The site on bacterial thioredoxin considered here is built mostly from loops, and it mixes nonpolar side chains with polar groups and exposed backbone. A binder must cover the former while replacing the hydrogen bonds that the latter make with water. All structures and binding outcomes described here are computed, not measured.

Target sequence: MRLLMIAAMLLLTTTAMAEIPSATDAVISQALTSGKPTVIDLGARTCIPCKKMAPILEGLSREYRSKASVLFIDVHEDKAAASKFRVQMIPTQIFFNGQGKEVKRHVGFMDRTDIVKELKAAGLK

Starting minibinder, 67 residues: SEEAFQELLRFIKENRLKYEMIREPDKNSGKILYYVAFIDKNGVAQAYYMIDDEEEEEEVKRRLDAQ

Backbone model:
């Protein structure tokens, strides 16, 4: 427990250093044609509720890497993305089924349990 | 846009949120980023509404204050 708790605290620090990079158009297109469900979180690096999303997305991306696509788009790095996805409020999570069709969107902070629930509804097995 | 503003009003009402105007420097461009932050009853920011410039910021503030 003592050594494992230290390792768990170090993992928390690595999640801050290993944030998911902003997805390119190619990565998004590949995810939406993969046959797997996808969640795209549109946000920014400094927005308080967006920063709370970062460790959640990183953990889900690792846990579900073969079963779902968990993506992030930085709306200040990709100025066209907010317009393309019709997003005015951040963070916004958009869920796509395995056929690349949008099935749900949510505005604001979204915790891990709710993201997994929506991924399952979108086809996560 | 007016459509986005009406969505904003619904979001505030449905979640019983307070709002705060926020300005942040963008690290990469040096420009000022304008937002409305939406704060829940526990003081936690839940979402930011993106504003393009100071003129829009003033208009959004005026309309929100009129609610």
């Amino acid at each position: 427990m003592r050594l494992l708790m230290i390792a768990a605290m170090l993992l928390l620090t690595t999640t801050a250093m290993a944030e998911i990079p902003s997805a390119t158009d190619a990565v998004i297109s590949q995810a939406l044609t993969s046959g797997k469900p996808t969640v795209i979180d549109l946000g920014a690096r400094t927005c308080i509720p967006c920063k709370k999303m970062a460790p959640i997305l990183e953990g889900l991306s690792r846990e579900y890497r073969s079963k779902a696509s968990v993506l992030f788009i930085d709306v200040h790095e990709d100025k066209a993305a907010a317009s393309k996805f019709r997003v005015q409020m951040i963070p916004t999570q958009i869920f796509f089924n395995g056929q690349g069709k949008e099935v749900k969107r949510h505005v604001g902070f979204m915790d891990r349990t709710d993201i997994v629930k929506e991924l399952k509804a979108a086809g996560l097995k | 846009s007016e459509e986005a503003f009406q969505e904003l009003l619904r979001f505030i009402k449905e979640n019983r949120l307070k709002y705060e105007m926020i300005r942040e420097p963008d690290k990469n461009s040096g420009k000022i980023l304008y937002y409305v932050a939406f704060i829940d009853k526990n003081g936690v920011a839940q979402a930011y509404y993106m504003i393009d410039d100071e003129e829009e910021e003033e208009e959004v503030k005026r309309r929100l204050d009129a609610q």

The binder's third strand lies along the site, with Gln46, Tyr48 and Met50 making backbone hydrogen bonds to target Phe109, Ile90 and Gln88, respectively. Each trial mutates the best binder so far, called the reference, and is compared with it.

Trial 1 makes p.Glu24Val in the first strand, where the glutamate hydrogen-bonds to target Thr46. The mutation is predicted to improve binding and is kept. Valine rests against Thr46, which also gains contact with binder Leu33 and a hydrogen bond from binder Tyr35, while binder Tyr48 bonds to the backbone of target Ile48. A compact nonpolar group probably lets its neighbors settle around the threonine.

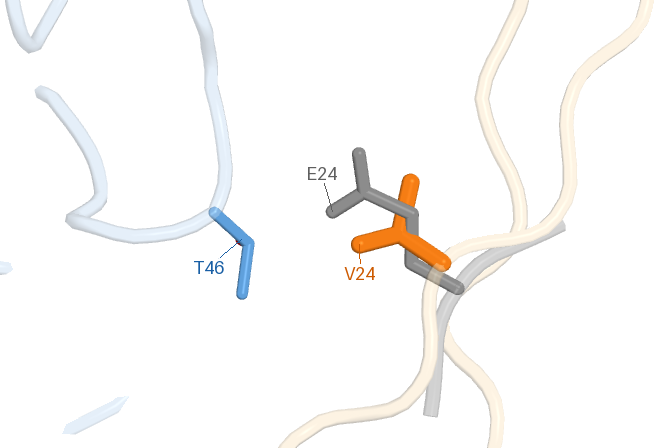
The p.Glu24Val mutation beside target Thr46, with the old side chain gray, the new one orange and the target blue. In every panel, a dashed line is a polar contact in that particular model; the description keeps to bonds found in a majority of the models.

In trial 2, p.Ala47Trp replaces a third-strand alanine that only grazes target Pro49, Ile90, Pro91, Val107 and Gly108. The variant ranks worse and is set aside. Tryptophan contacts target Met89, Val107 and Gly108 and bonds to the Val107 backbone, but binder Phe11 loses Met89 and Val107, and binder Tyr48 loses its bond to Ile48. The large ring seems to win its contacts by displacing others.

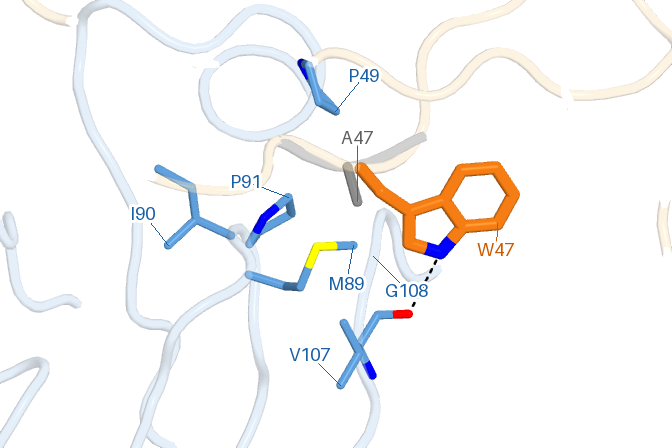
The p.Ala47Trp mutation with target Pro49, Met89, Ile90, Pro91, Val107 and Gly108.

Trial 3 combines p.Phe11Tyr, p.Tyr19Pro and p.Glu58Lys. Phe11, in the first helix, lies against target Met89 and Val107; the other two, in the first strand and second helix, have no lasting target contact. Predicted binding is improved, and all three enter the reference. Tyr11 keeps the ring contacts and adds a hydrogen bond to the Val107 backbone, while binder Phe38 meets Met89. The added hydroxyl is a plausible cause, but its effect is not isolated.

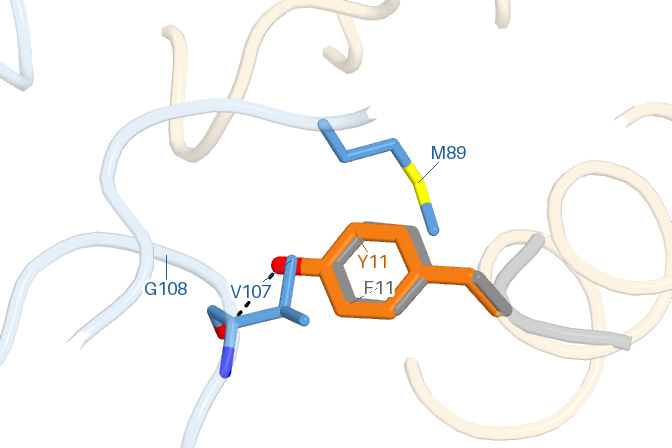
The p.Phe11Tyr mutation with target Met89, Val107 and Gly108.

Trial 4 introduces p.Ile12Met, p.Tyr48Glu and p.Glu59Thr. Only Tyr48 steadily engages the target, covering Cys47 and Pro49 and bonding to the backbones of Ile48 and Ile90; the other two sit in the helices. By the model, this variant is far less likely to bind. Glutamate retains Cys47 and Ile90 but loses Pro49 and Ile48, and binder Tyr11, Val24 and Asp26 also lose interactions. A charge probably suits this nonpolar patch poorly, although the accompanying mutations may contribute.

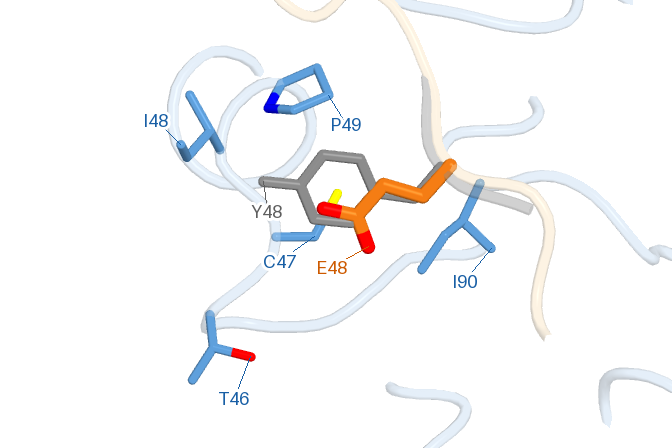
The p.Tyr48Glu mutation with target Thr46, Cys47, Ile48, Pro49 and Ile90.

Trial 5, p.Val24Ala, shortens the side chain resting on target Thr46. Predicted binding is reduced, so valine stays. Alanine makes no stable contact, and binder Asp26, Leu33 and Tyr35 all lose Thr46, suggesting that this cluster needs some nonpolar bulk at position 24.

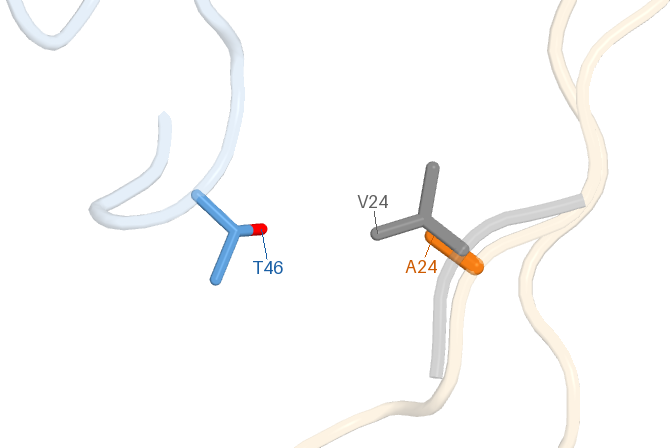
The p.Val24Ala mutation beside target Thr46.

Trial 6 places p.Ala66Ser in the second helix, clear of the target. The ranking is about the same, and the reference stands. Serine also finds no partner, which probably explains the indifference.

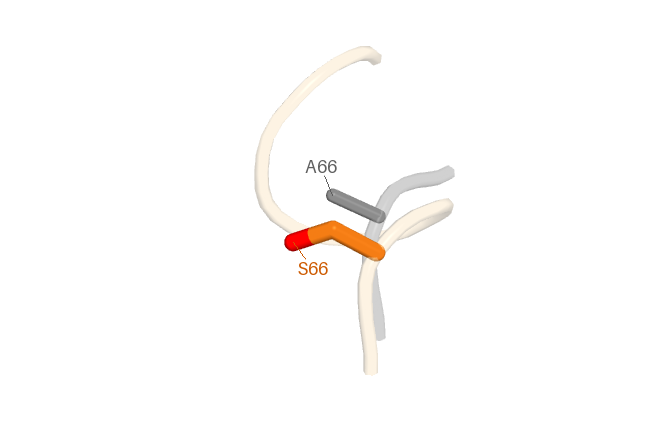
The p.Ala66Ser mutation, with no target residue near enough to draw.

Trial 7 joins p.Val24Leu, p.Tyr49Arg and p.Glu56Gly. Val24 touches target Thr46, third-strand Tyr49 lies against target Gln88 and Met89, and second-helix Glu56 has no regular target partner. The combination ranks far worse. The model cannot place this binder reliably, so its contacts are unknown. Crowding by leucine, loss of the aromatic ring and a helix loosened by glycine are all possible causes.

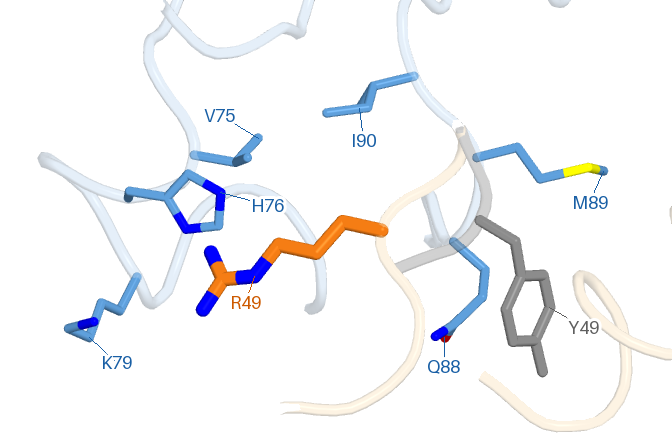
The p.Tyr49Arg mutation, overlaid on the reference pose, with target Val75, His76, Lys79, Gln88, Met89 and Ile90.

In trial 8, p.Val44Tyr enlarges a loop residue that brushes target Lys52. Predicted binding is essentially unchanged, and valine is retained. Tyrosine finds no stable hold; elsewhere, binder Ala45 gains target Pro49 and binder Met50 loses target Val87. The position appears peripheral.

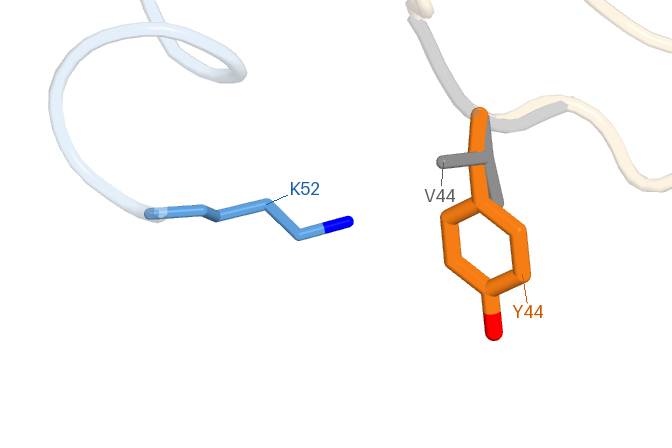
The p.Val44Tyr mutation beside target Lys52.

Trial 9, p.Tyr48Phe, removes the hydroxyl that bonds to the backbone of target Ile48, sparing the ring over Cys47 and Pro49. It is predicted to impair binding severely. The ring contacts and the backbone bond to target Ile90 survive, but the Ile48 bond disappears, and binder Val24, Asp26 and Leu33 lose target Thr46. New packing between binder Tyr35 and target His76 does not compensate. The hydroxyl may help align this whole target loop with the binder.

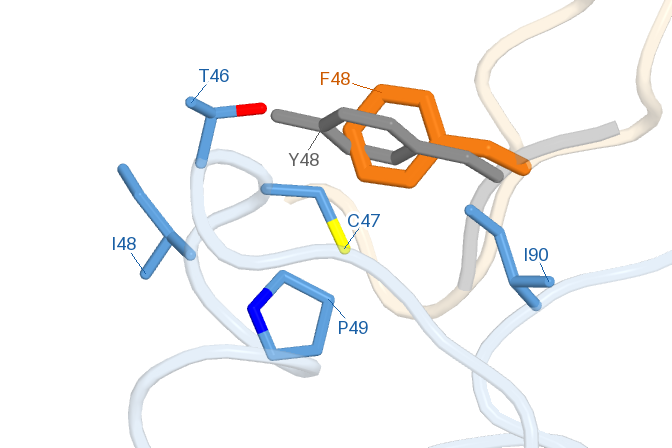
The p.Tyr48Phe mutation with target Thr46, Cys47, Ile48, Pro49 and Ile90.

Trial 10 makes p.Gln46Met where the third strand pairs with target Phe109. The variant ranks about level with the reference and is not adopted. Methionine keeps the same hydrogen bond, as expected when both partners are backbone groups.

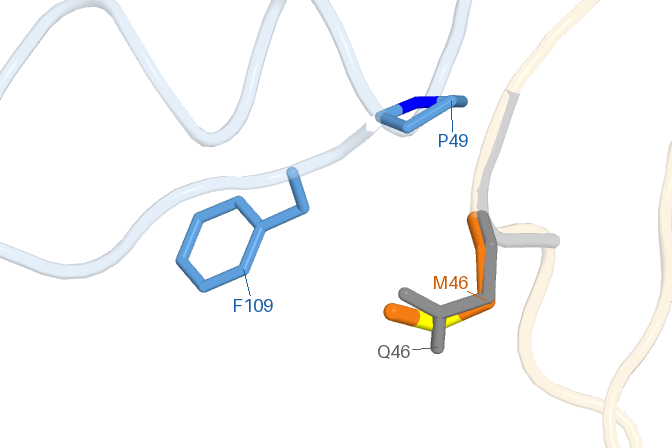
The p.Gln46Met mutation with target Pro49 and Phe109.

Trial 11 tests p.Glu56Val, at a second-helix position without sustained target contact. The model finds this variant less likely to bind. Valine makes no contact either, so the interface offers no explanation; its low helix propensity might matter, as might that of glycine in trial 7.

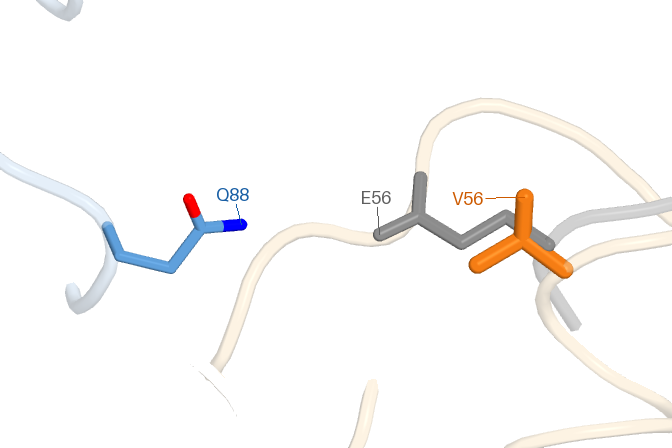
The p.Glu56Val mutation with target Gln88.

Trial 12 combines p.Glu7Leu, p.Tyr48Met and p.Met50Leu. First-helix Glu7 touches target Met89, Tyr48 spans target Cys47 to Pro49, and Met50 nestles among target Val75, Val87, Gln88 and Ile90. Predicted binding is greatly reduced. The strand pairing persists, but Leu7 scarcely reaches Met89, Leu50 loses Val87, and Met48 lacks the bond to Ile48. Binder Val24 and Asp26 again lose target Thr46. This resembles trial 9, although the cost cannot be assigned to one mutation.

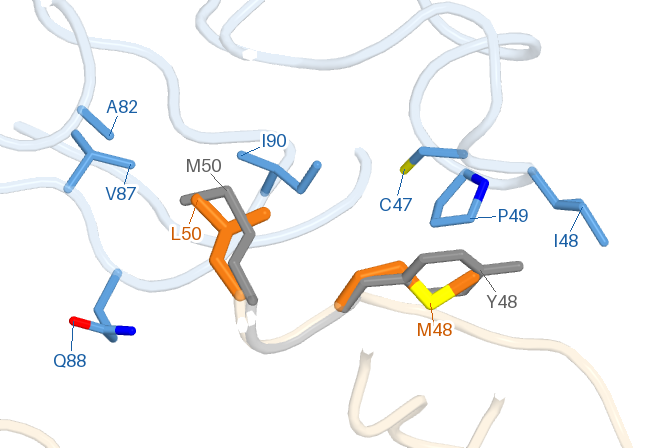
The p.Met50Leu and p.Tyr48Met mutations with target Cys47, Ile48, Pro49, Ala82, Val87, Gln88 and Ile90.

In trial 13, p.Tyr35Asn replaces a second-strand residue that hydrogen-bonds to target Thr46 and His76. The variant ranks far worse. Asparagine makes neither bond, binder Asp26 and Leu33 lose Thr46, and binder Met50 loses target Val87. Although polar, asparagine is probably too short to bridge the gap.

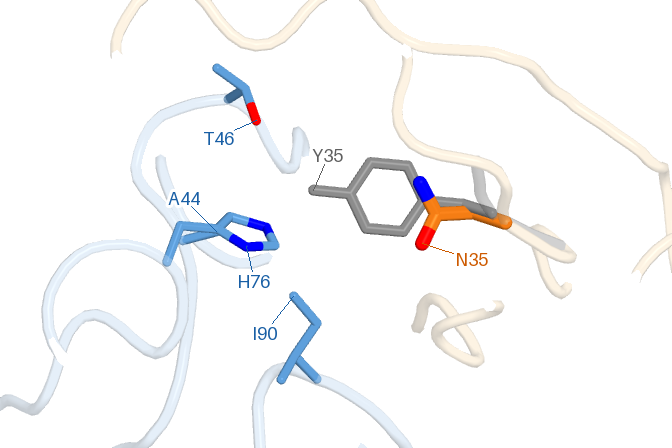
The p.Tyr35Asn mutation with target Ala44, Thr46, His76 and Ile90.

Trial 14, p.Pro25Tyr, alters a first-strand residue in glancing contact with target Thr46. Predicted binding hardly changes, and proline stays. The tyrosine does not engage the target, so its extra surface apparently goes unused.

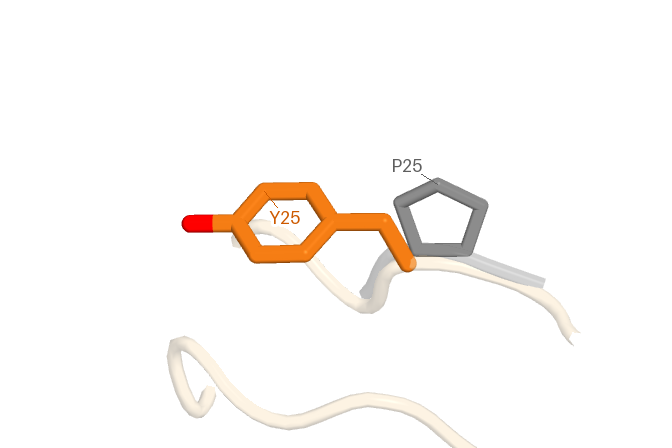
The p.Pro25Tyr mutation, with no target residue near enough to draw.

Trial 15 makes p.Phe38Leu in the second strand, where the ring lies against target Met89. This variant is more likely to bind, by the model, and becomes the reference. Leucine only skims Met89, while binder Ala45 gains target Pro49 and binder Met50 loses target Val87. The same exchange brings no benefit in trial 8, so the contacts do not explain the gain; relief of crowding is one possibility.

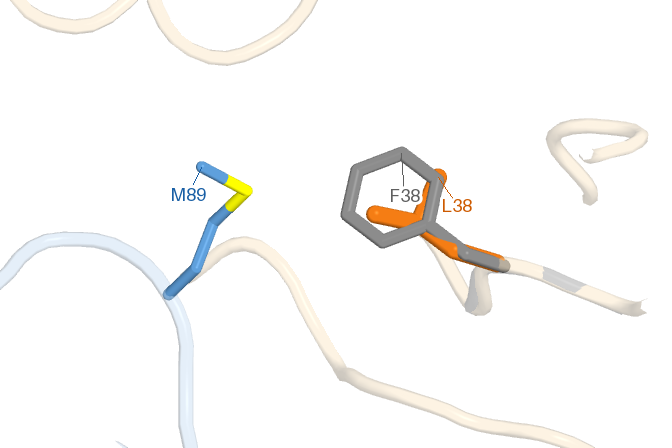
The p.Phe38Leu mutation beside target Met89.

Trial 16 introduces p.Leu8Arg in the first helix, where leucine lightly touches target Met89. The mutation is predicted to impair binding and is dropped. Arginine contacts target Gln88 and Met89 and bonds to the Gln88 backbone. Among other shifts, binder Met50 loses its backbone pairing with Gln88, and binder Tyr49 loses contact with that residue. Arginine seems to compete with the third strand.

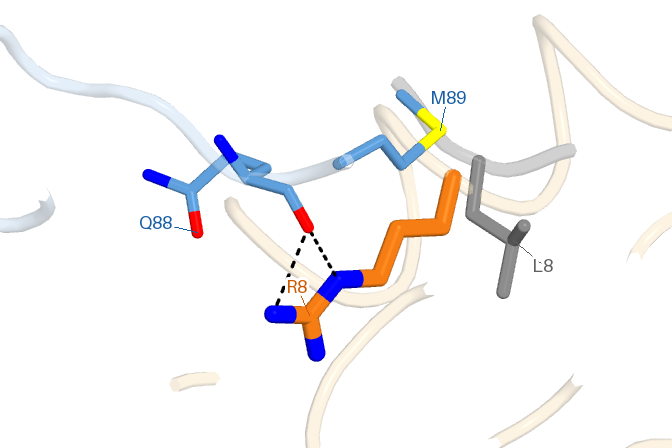
The p.Leu8Arg mutation with target Gln88 and Met89.

The best design is that of trial 15, carrying p.Phe11Tyr, p.Tyr19Pro, p.Glu24Val, p.Phe38Leu and p.Glu58Lys. It ranks far better than the start, and its interface is predicted with confidence.

Final sequence: SEEAFQELLRYIKENRLKPEMIRVPDKNSGKILYYVALIDKNGVAQAYYMIDDEEEEKEVKRRLDAQ

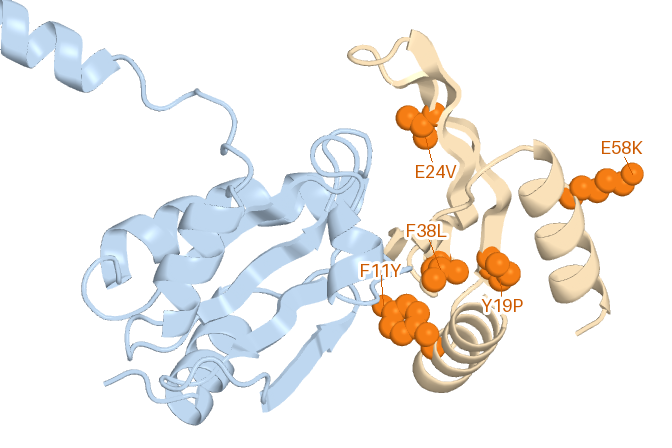
The final complex, with the target pale blue, the binder pale orange and side chains that differ from the start as orange spheres.

For this target, the predictions favor a binder strand whose positions 46, 48 and 50 pair with the backbone of target Phe109, Ile90 and Gln88. Position 46 accepts glutamine or methionine, but position 48 strongly prefers tyrosine over target Cys47 and Pro49, even though its bond to Ile48 is not a steady feature of the final model. Tyrosine is also favored at binder position 35, bridging target Thr46 and His76, with valine at 24 beside Thr46. Near target Met89, leucine is preferred to phenylalanine at binder position 38, and tyrosine fits at 11, though it is tested only in combination.

The predictions disfavor tryptophan at binder position 47, arginine at 8, valine at 56, and trimming the side chains at 24, 35 or 48. A new contact is worth little in these models if it displaces the packing and backbone bonds already in place.